# Reading the interface of a minibinder and a conjugal transfer protein

The starting design was an 83-residue minibinder that sat against a conjugal transfer protein from Bacillota, meeting it with a helix, a loop and a strand.

Target sequence, possibly a single domain of the protein: MTKTASNGTVDSDTVQEVTEFLETFFTFYPTAPDKELAYYVKDNALPPIRRNYIFSELINPVFQKSGHQLQVWISVKYRDETTKGEQISQYVLTLEKDMNWMIVQ

Starting design: MIELIKEVVKENLERYPASELSFVDDLGRYFYVSILKYPDGRYDLYMRLYNPITNKRKVYEVYDVSKEEAIKAVYSNLDEVFN

Computed backbone of the complex, before any changes:
């Protein structure tokens, strides 16, 4: 079950656009080389994982607009192909959109 | 496999404000851990372990512990139940 809006000031199109961005990013993030991460993450705002994780889903996203930035509280579910384990980890992110969305914190 | 599980749990404990992990290995041994990291660097842990080979089961929880105590609890309970 996916939240679509949480703080009243973030419109549904933005929520959908950011959700799609984050789903794409988290699919890619666990194994992405540094060169590819740099297109999505500014100045190492998120350290690389470098584990064979398979993205499963975003859980309970909460969005809050702060000026030209967007704060996101979200849990991410992974399957770990090496340990066969499952993992749900909380992220607190700051996003900006210049031409494209980027994680800046 | 136990050593890799320890490594992944330690990384999650250090990296995230909250994590839940579960593992089932080829022998059917089960480990679940819930980790909550507070802003002051203290931890709450809840663990559930099961070894179907020895039929050992354990539920273990600690609250308001240091990082080192949290890691030690994970490692010792894994060693106790999985070995």
């Amino acid at each position: 079950m996916t939240k679509t809006a949480s703080n009243g000031t973030v419109d549904s199109d933005t929520v959908q656009e950011v959700t799609e961005f984050l789903e794409t990013f988290f699919t890619f993030y666990p194994t992405a080389p540094d060169k590819e991460l740099a297109y999505y993450v500014k100045d190492n705002a998120l350290p690389p994982i470098r584990r064979n994780y398979i993205f499963s889903e975003l859980i309970n996203p909460v969005f809050q607009k702060s000026g030209h930035q967007l704060q996101v509280w979200i849990s991410v579910k992974y399957r770990d192909e090496t340990t066969k384990g499952e993992q749900i980890s909380q992220y607190v992110l700051t996003l900006e959109k210049d031409m494209n969305w980027m994680i800046v914190q | 496999m136990i050593e890799l599980i320890k490594e992944v749990v330690k990384e999650n404990l250090e990296r995230y404000p909250a994590s839940e992990l579960s593992f089932v290995d080829d022998l059917g041994r089960y480990f679940y851990v819930s980790i909550l990291k507070y802003p002051d660097g203290r931890y709450d842990l809840y663990m559930r372990l099961y070894n179907p080979i020895t039929n050992k089961r354990k539920v273990y929880e600690v609250y308001d512990v240091s990082k080192e105590e949290a890691i030690k609890a994970v490692y010792s309970n894994l060693d106790e139940v999985f070995n």

The binder's first strand paired with a target strand, with backbone hydrogen bonds running from binder A18, E20 and S22 to target Q90, I88 and E86, respectively. Its first helix stretched from target T82 and T83 to the target loop holding P48, I49 and R51. The binder loop joining helix and strand lay over target S89, Q90 and Y91.

All structures and outcomes described here were computed from models of the interface, not measured. Each new design was made from, and compared with, the best one so far, called the working design.

## The first helix, its loop and the paired strand

R15Q, in the binder's first helix, was predicted to weaken binding greatly. The arginine had hydrogen-bonded to the backbone of target P48 and rested against I49, whereas glutamine made no lasting contact. Glutamine can also donate hydrogen bonds, but it is shorter and uncharged, and it probably could not reach this loop as well.

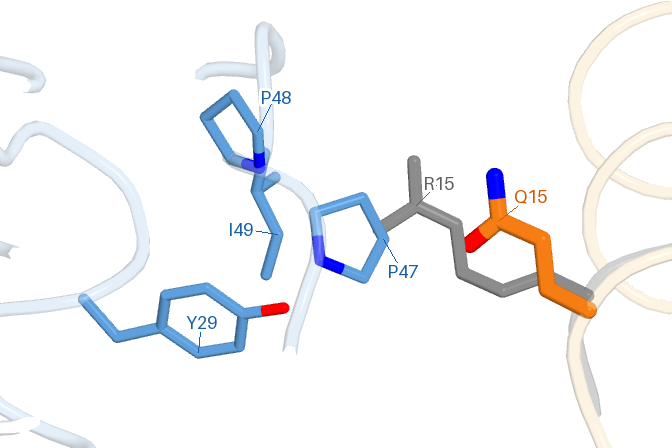
R15Q near target Y29, P47, P48 and I49, with the old side chain in gray, the new one in orange and target residues in blue. Throughout, dashed lines are the polar contacts of just the one model drawn; the discussion ignores those that don't recur across predictions.

The design carrying Y16L/S22N/F23S ranked far worse, and it could not be placed reliably on the target. Binder Y16, in the loop, had lain against target S89 and Y91 and hydrogen-bonded to Y91. In the binder's strand, S22 had paired with target E86, while F23 had covered T83 and G85. Removing both aromatic rings plausibly cost much of the packing, although the mutations' separate effects were unknown.

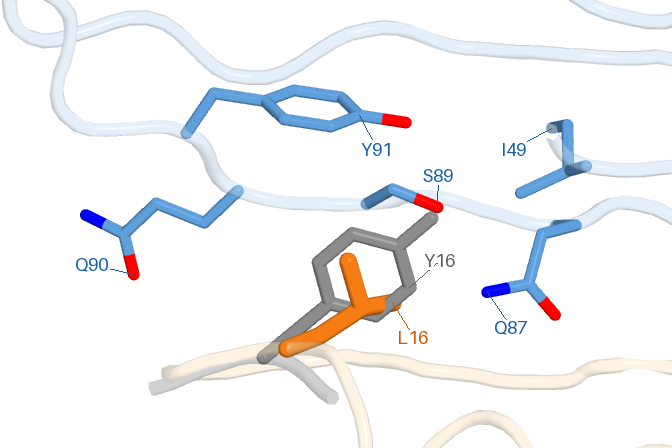
Y16L with target I49, Q87, S89, Q90 and Y91.

E11K/S19Q/L21A was predicted to diminish binding sharply, again leaving the binder's position uncertain. Helix residue E11 had formed a salt bridge with target R51, so lysine would have set one positive charge near another. In the strand, S19 had only grazed target I88 and S89, but L21 had leaned on Q87, which alanine would struggle to reach. Either the charge reversal or the lost bulk could have mattered.

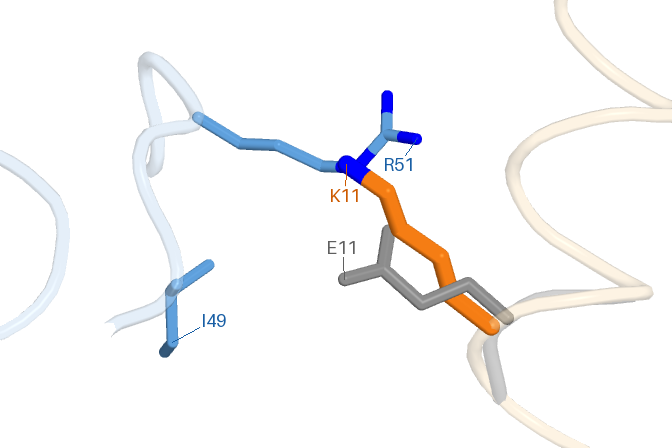
E11K beside target I49 and R51, with the variant overlaid on the earlier design's pose.

On its own, the strand mutation F23H ranked far worse. Phenylalanine had lain over target T83 and G85, but with histidine no dependable binding arrangement emerged. A threonine methyl group and the exposed backbone of a glycine can accommodate a broad, nonpolar ring, and histidine's smaller, more polar ring may have suited them poorly.

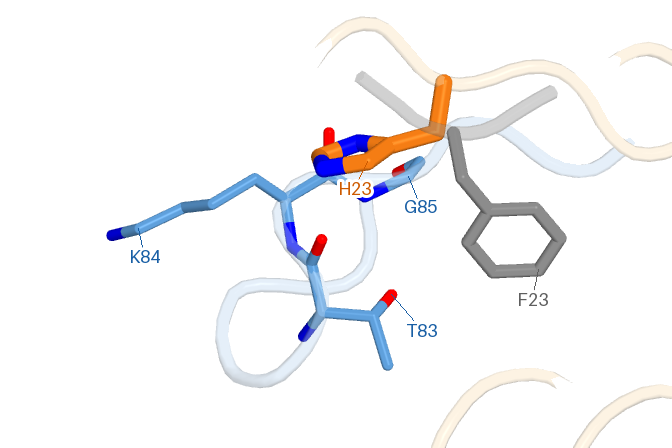
F23H near target T83, K84 and G85, with the variant superimposed on the earlier design's pose.

In the loop, Y16K brought a large predicted weakening of binding. Where tyrosine had packed against target S89 and Y91 and hydrogen-bonded to the latter, the lysine design had no convincing placement at all. A flexible, charged chain was apparently no substitute for a flat ring tipped with a hydroxyl.

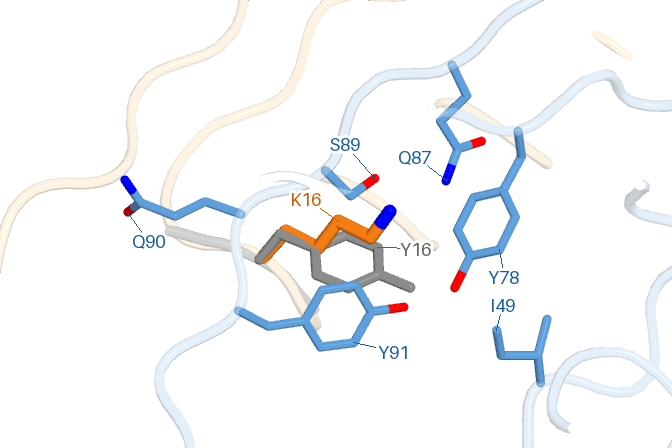
Y16K, laid onto the earlier design's pose, among target residues including S89, Q90 and Y91.

With M1L/E7M/E20V, the design ranked worse. At the binder's N terminus, leucine lost the contact that M1 had made with target T83. Helix position 7 only brushed target R51 before and after, and valine at strand position 20 kept the backbone bond to I88. The terminal contact was the visible loss, but it was not isolated as the cause. The starting design remained the working design.

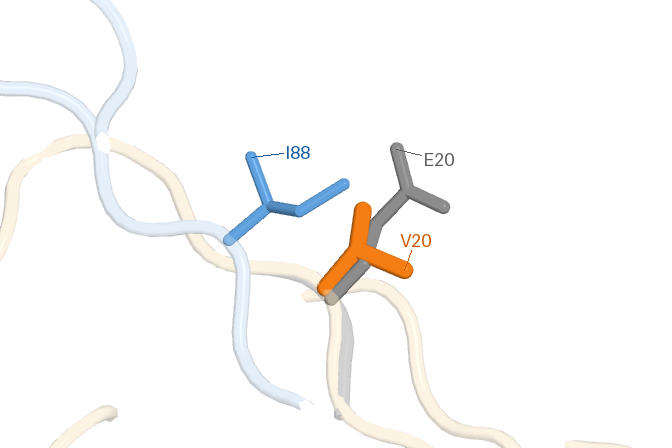
E20V next to target I88.

## Behind the binding face

V62F/I71V/L78I was predicted to boost binding, and it became the working design. Position 62 lay in the binder's fourth strand and positions 71 and 78 in its second helix, and none made steady contact with the target before or after. These exchanges among hydrophobic residues may have adjusted the binder's own packing, but the contacts did not explain the gain.

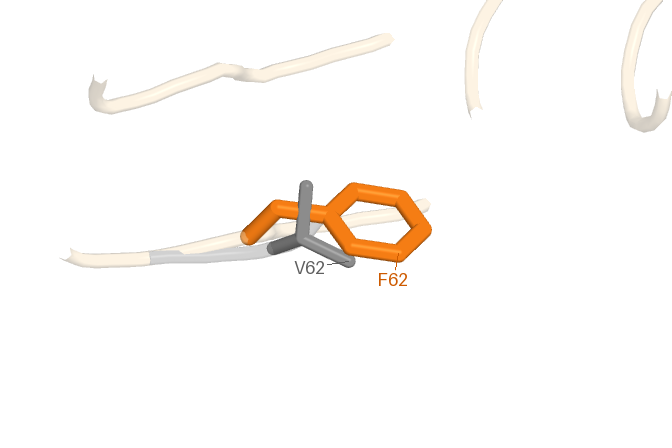
V62F in the binder, with no target residue close enough to be drawn.

L49T, in the binder's third strand, ranked better and was also carried forward. Neither leucine nor the smaller, more polar threonine engaged the target. Elsewhere, binder N12 stopped packing against target Q87, and R15 lost its contact with I49 and a hydrogen bond to the P47 backbone. Those losses offered no explanation for an improvement. Threonine generally suits strands, so an effect on the binder's fold was one possibility.

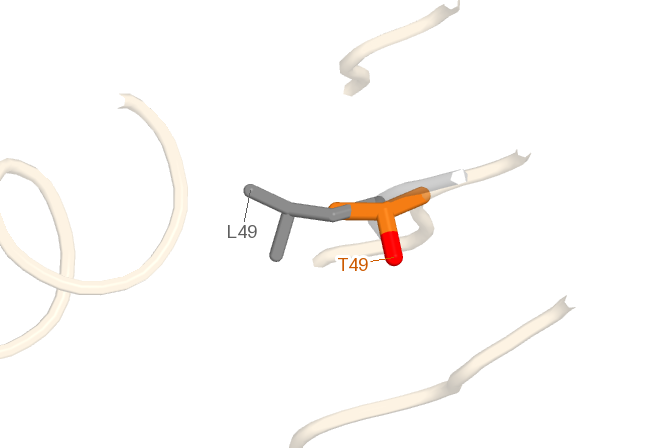
L49T in the binder, with no target residue near enough to show.

## In and around the paired strand

F23Y was predicted to strengthen binding, and it joined the working design. Tyrosine covered target T83 and G85 as phenylalanine had, and its added hydroxyl showed no hydrogen bond to the target. The new contacts arose along the binder's helix: E7 formed a salt bridge with target R51, N12 settled back against Q87, and R15 packed against P47. Tyrosine may therefore have preserved the ring's fit while subtly changing how the whole binder sat.

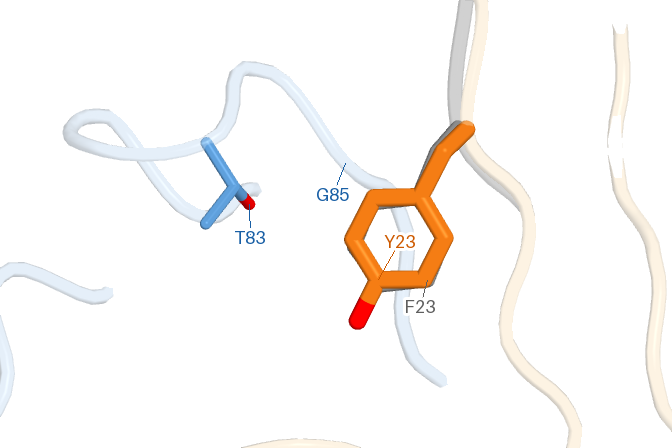
F23Y with target T83 and G85.

The D26S design, altered in the loop after the first strand, ranked worse. Neither aspartate nor serine held a steady target contact. Even so, binder E7 lost its salt bridge to target R51, and N12 lost its packing against Q87 and its hydrogen bond to S89, while E20 gained contact with I88. The effect seemed indirect, perhaps passed along through the shape of the loop.

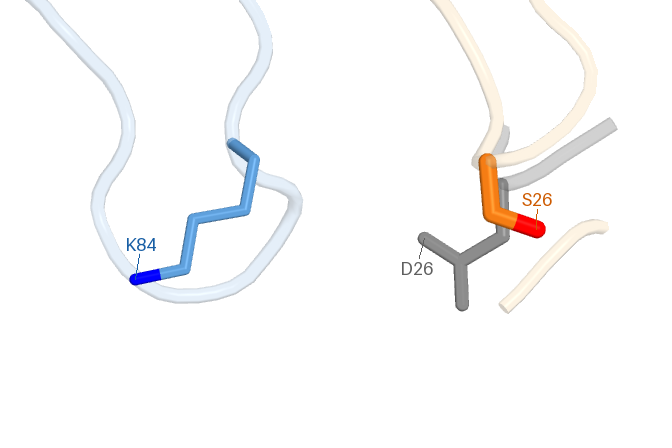
D26S with target K84.

E20H/L21G/S22E, spanning the middle of the paired strand, was predicted to weaken binding severely. The original residues had made backbone bonds to target I88 and E86 and packed against Q87, but the variant could not be positioned with confidence. Backbone pairing needs a strand that holds its shape. Glycine could have loosened this one, and the new glutamate might have been repelled by target E86, though neither mutation was tested alone.

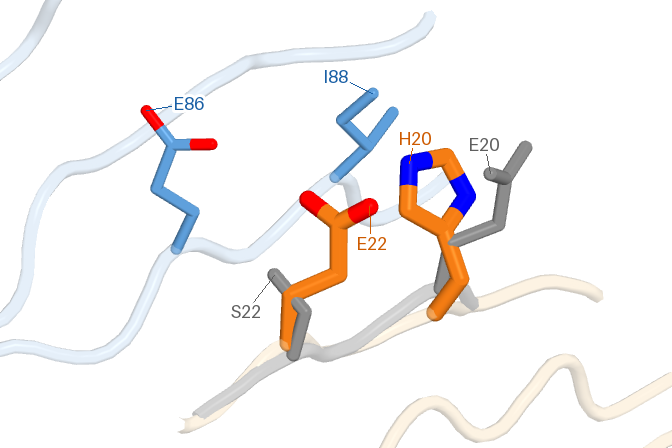
E20H and S22E beside target E86 and I88, with the variant overlaid on the earlier design's pose.

## Across the helix, loops and strand

Combining N12H/Y23F/V65I gave a design that ranked far worse. Histidine at helix position 12 kept asparagine's hydrogen bonds to target Q87 and S89, but packed against Y53 in place of Q87. Binder F23 still covered target T83 and G85, and position 65, in the fourth strand, remained out of contact. Undoing the favorable tyrosine probably contributed, and the bulkier histidine may have added to the cost despite its hydrogen bonds.

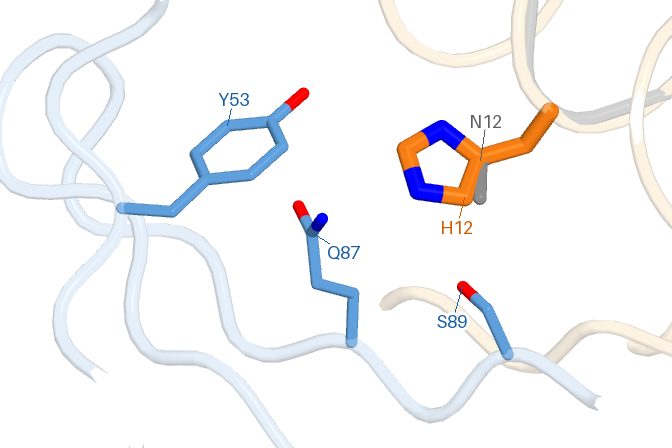
N12H among target Y53, Q87 and S89.

L4A/P17Q/Y23F was predicted to diminish binding. In the helix, alanine only skimmed target T82 and T83, where leucine had packed, and in the loop, glutamine lost proline's contact with Q90. Binder F23 stayed on target T83 and G85, but the helix contacts that had arrived with tyrosine disappeared. New packing of binder S19 against target S89 and of E20 against I88 evidently did not compensate.

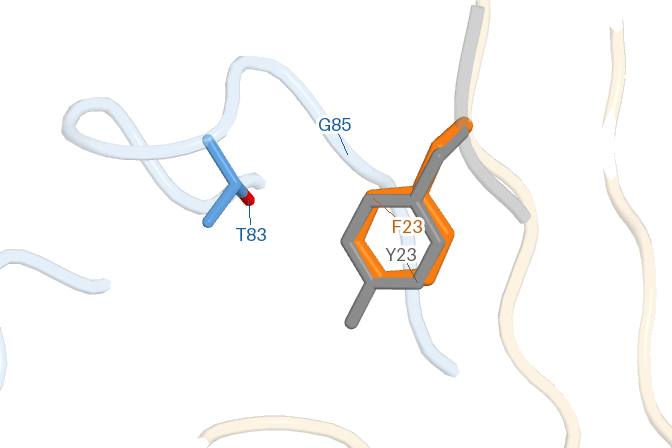
Y23F beside target T83 and G85.

D26Y ranked worse than the working design. Like aspartate, tyrosine at this loop position made no persistent target contact, and the changes elsewhere matched those seen with serine: binder E7 and N12 lost the same interactions, and E20 gained packing against target I88. Since small and large replacements behaved alike, the loss of aspartate itself probably mattered, whether for loop shape or for a longer-range attraction to nearby target K84.

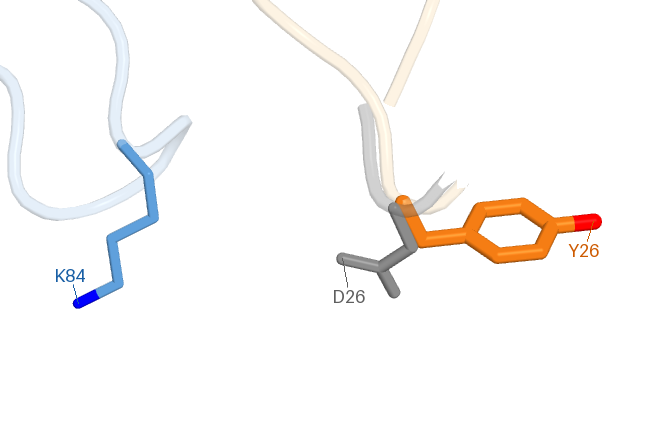
D26Y with target K84.

For Y16A/P17Y/E20Y, the prediction was much weaker binding. The binder's loop no longer held target S89, Q90 or Y91. In the helix, N12 lost its packing against target Q87, and R15 lost its bond to the P48 backbone. Tyrosine at position 20 kept the backbone pairing and added packing against target I88 and Q90, but this extra contact on the strand apparently could not replace what the loop had supplied.

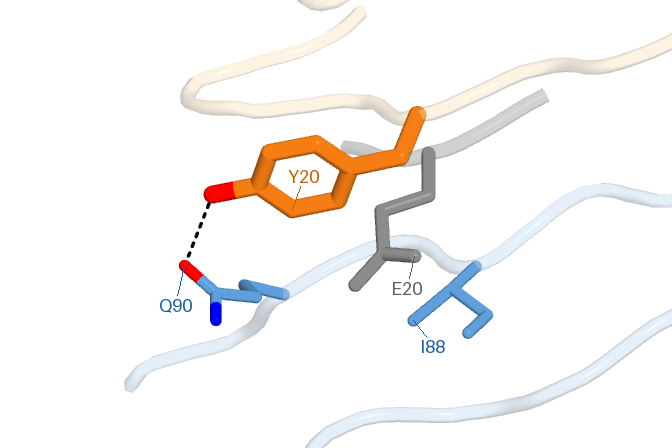
E20Y alongside target I88 and Q90.

The single mutation Y23R ranked far worse. Arginine still touched target T83 and made a hydrogen bond to the E86 backbone, but it no longer covered G85. Binder S22 also gained a bond to that backbone and E20 packed against I88, while E7 lost target R51 and N12 lost its Q87 packing and S89 bond. Together with the histidine result, this suggested that the site preferred a six-membered aromatic ring to additional polar contacts.

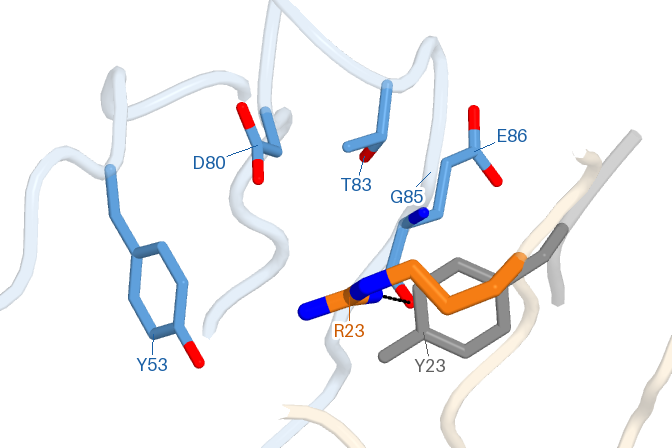
Y23R surrounded by target Y53, D80, T83, G85 and E86.

L4Y/N12I/R15Q, all in the first helix, was predicted to weaken binding. Tyrosine kept leucine's contacts with target T82 and T83, added packing against D80, and hydrogen-bonded to R51 and D80. However, isoleucine could not make asparagine's hydrogen bonds to target Q87 and S89, and glutamine gave up arginine's hold on the target loop, only grazing P47. Binder S19 gained packing and a hydrogen bond with target S89, while I5 lost T83 and Y23 lost G85. The decline was milder than R15Q alone had caused in the starting design, so Y4 may have compensated in part, but the backgrounds differed and it was never isolated.

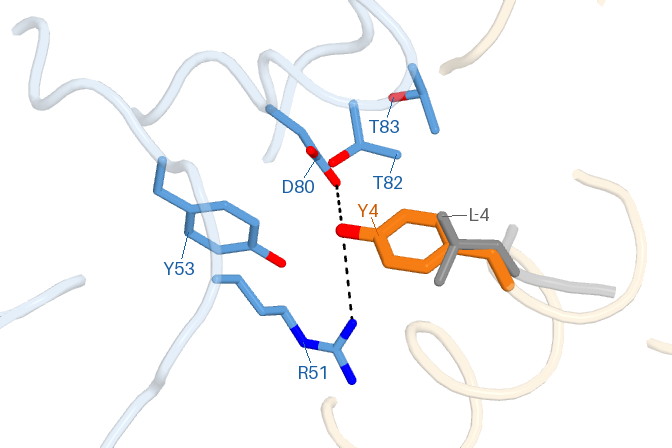
L4Y with target R51, Y53, D80, T82 and T83.

E20K left the ranking essentially unchanged and was not carried forward. Lysine made the same backbone hydrogen bond to target I88 as glutamate had. Tolerance of a full charge reversal suggested that this strand position contributed mainly through its backbone.

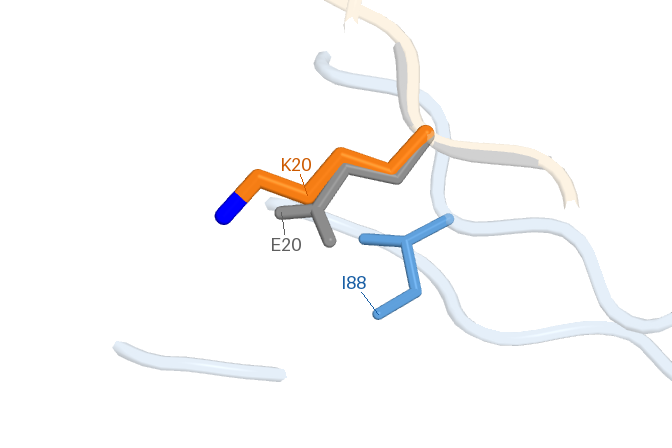
E20K next to target I88.

## The interface as a whole

The best design overall carried F23Y/L49T/V62F/I71V/L78I. It ranked far better than the starting design, and its interface was predicted with confidence.

Final design: MIELIKEVVKENLERYPASELSYVDDLGRYFYVSILKYPDGRYDLYMRTYNPITNKRKVYEFYDVSKEEAVKAVYSNIDEVFN

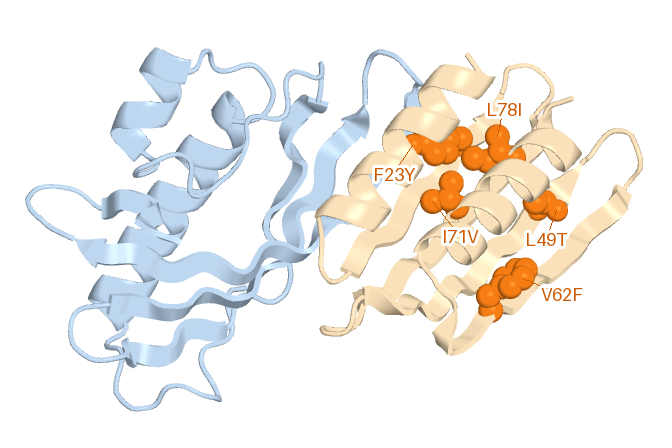
The whole final complex, with the target in pale blue, the binder in pale orange and the side chains that differ from the start as orange spheres.

The predictions favored a binder whose strand paired with target Q90, I88 and E86 through the backbone at positions 18, 20 and 22, with an aromatic ring near each end. At binder position 23, over target T83 and G85, tyrosine did best and phenylalanine came next, while histidine and arginine fared far worse. At position 16, tyrosine supplied both packing and a hydrogen bond at target Y91, and every design that replaced it ranked far worse.

Along the helix, the clearest preference was for arginine at position 15, long enough to reach the target loop from P47 to I49. The favored design also set acidic E7 and E11 against target R51, a small hydrogen-bonding N12 at Q87 and S89, and nonpolar M1, L4 and I5 around T83. In the loop and strand, P17 and L21 rested on target Q90 and Q87. Support for these residues was less direct, coming from combined mutations or from contacts alone.

Away from the interface, the predictions favored keeping D26 and adopting T49 and, as a group, F62, V71 and I78. They allowed lysine as well as glutamate at position 20. They argued against removing either aromatic ring, shortening R15, or pursuing new contacts at the expense of those that seated the helix and its loop on the target.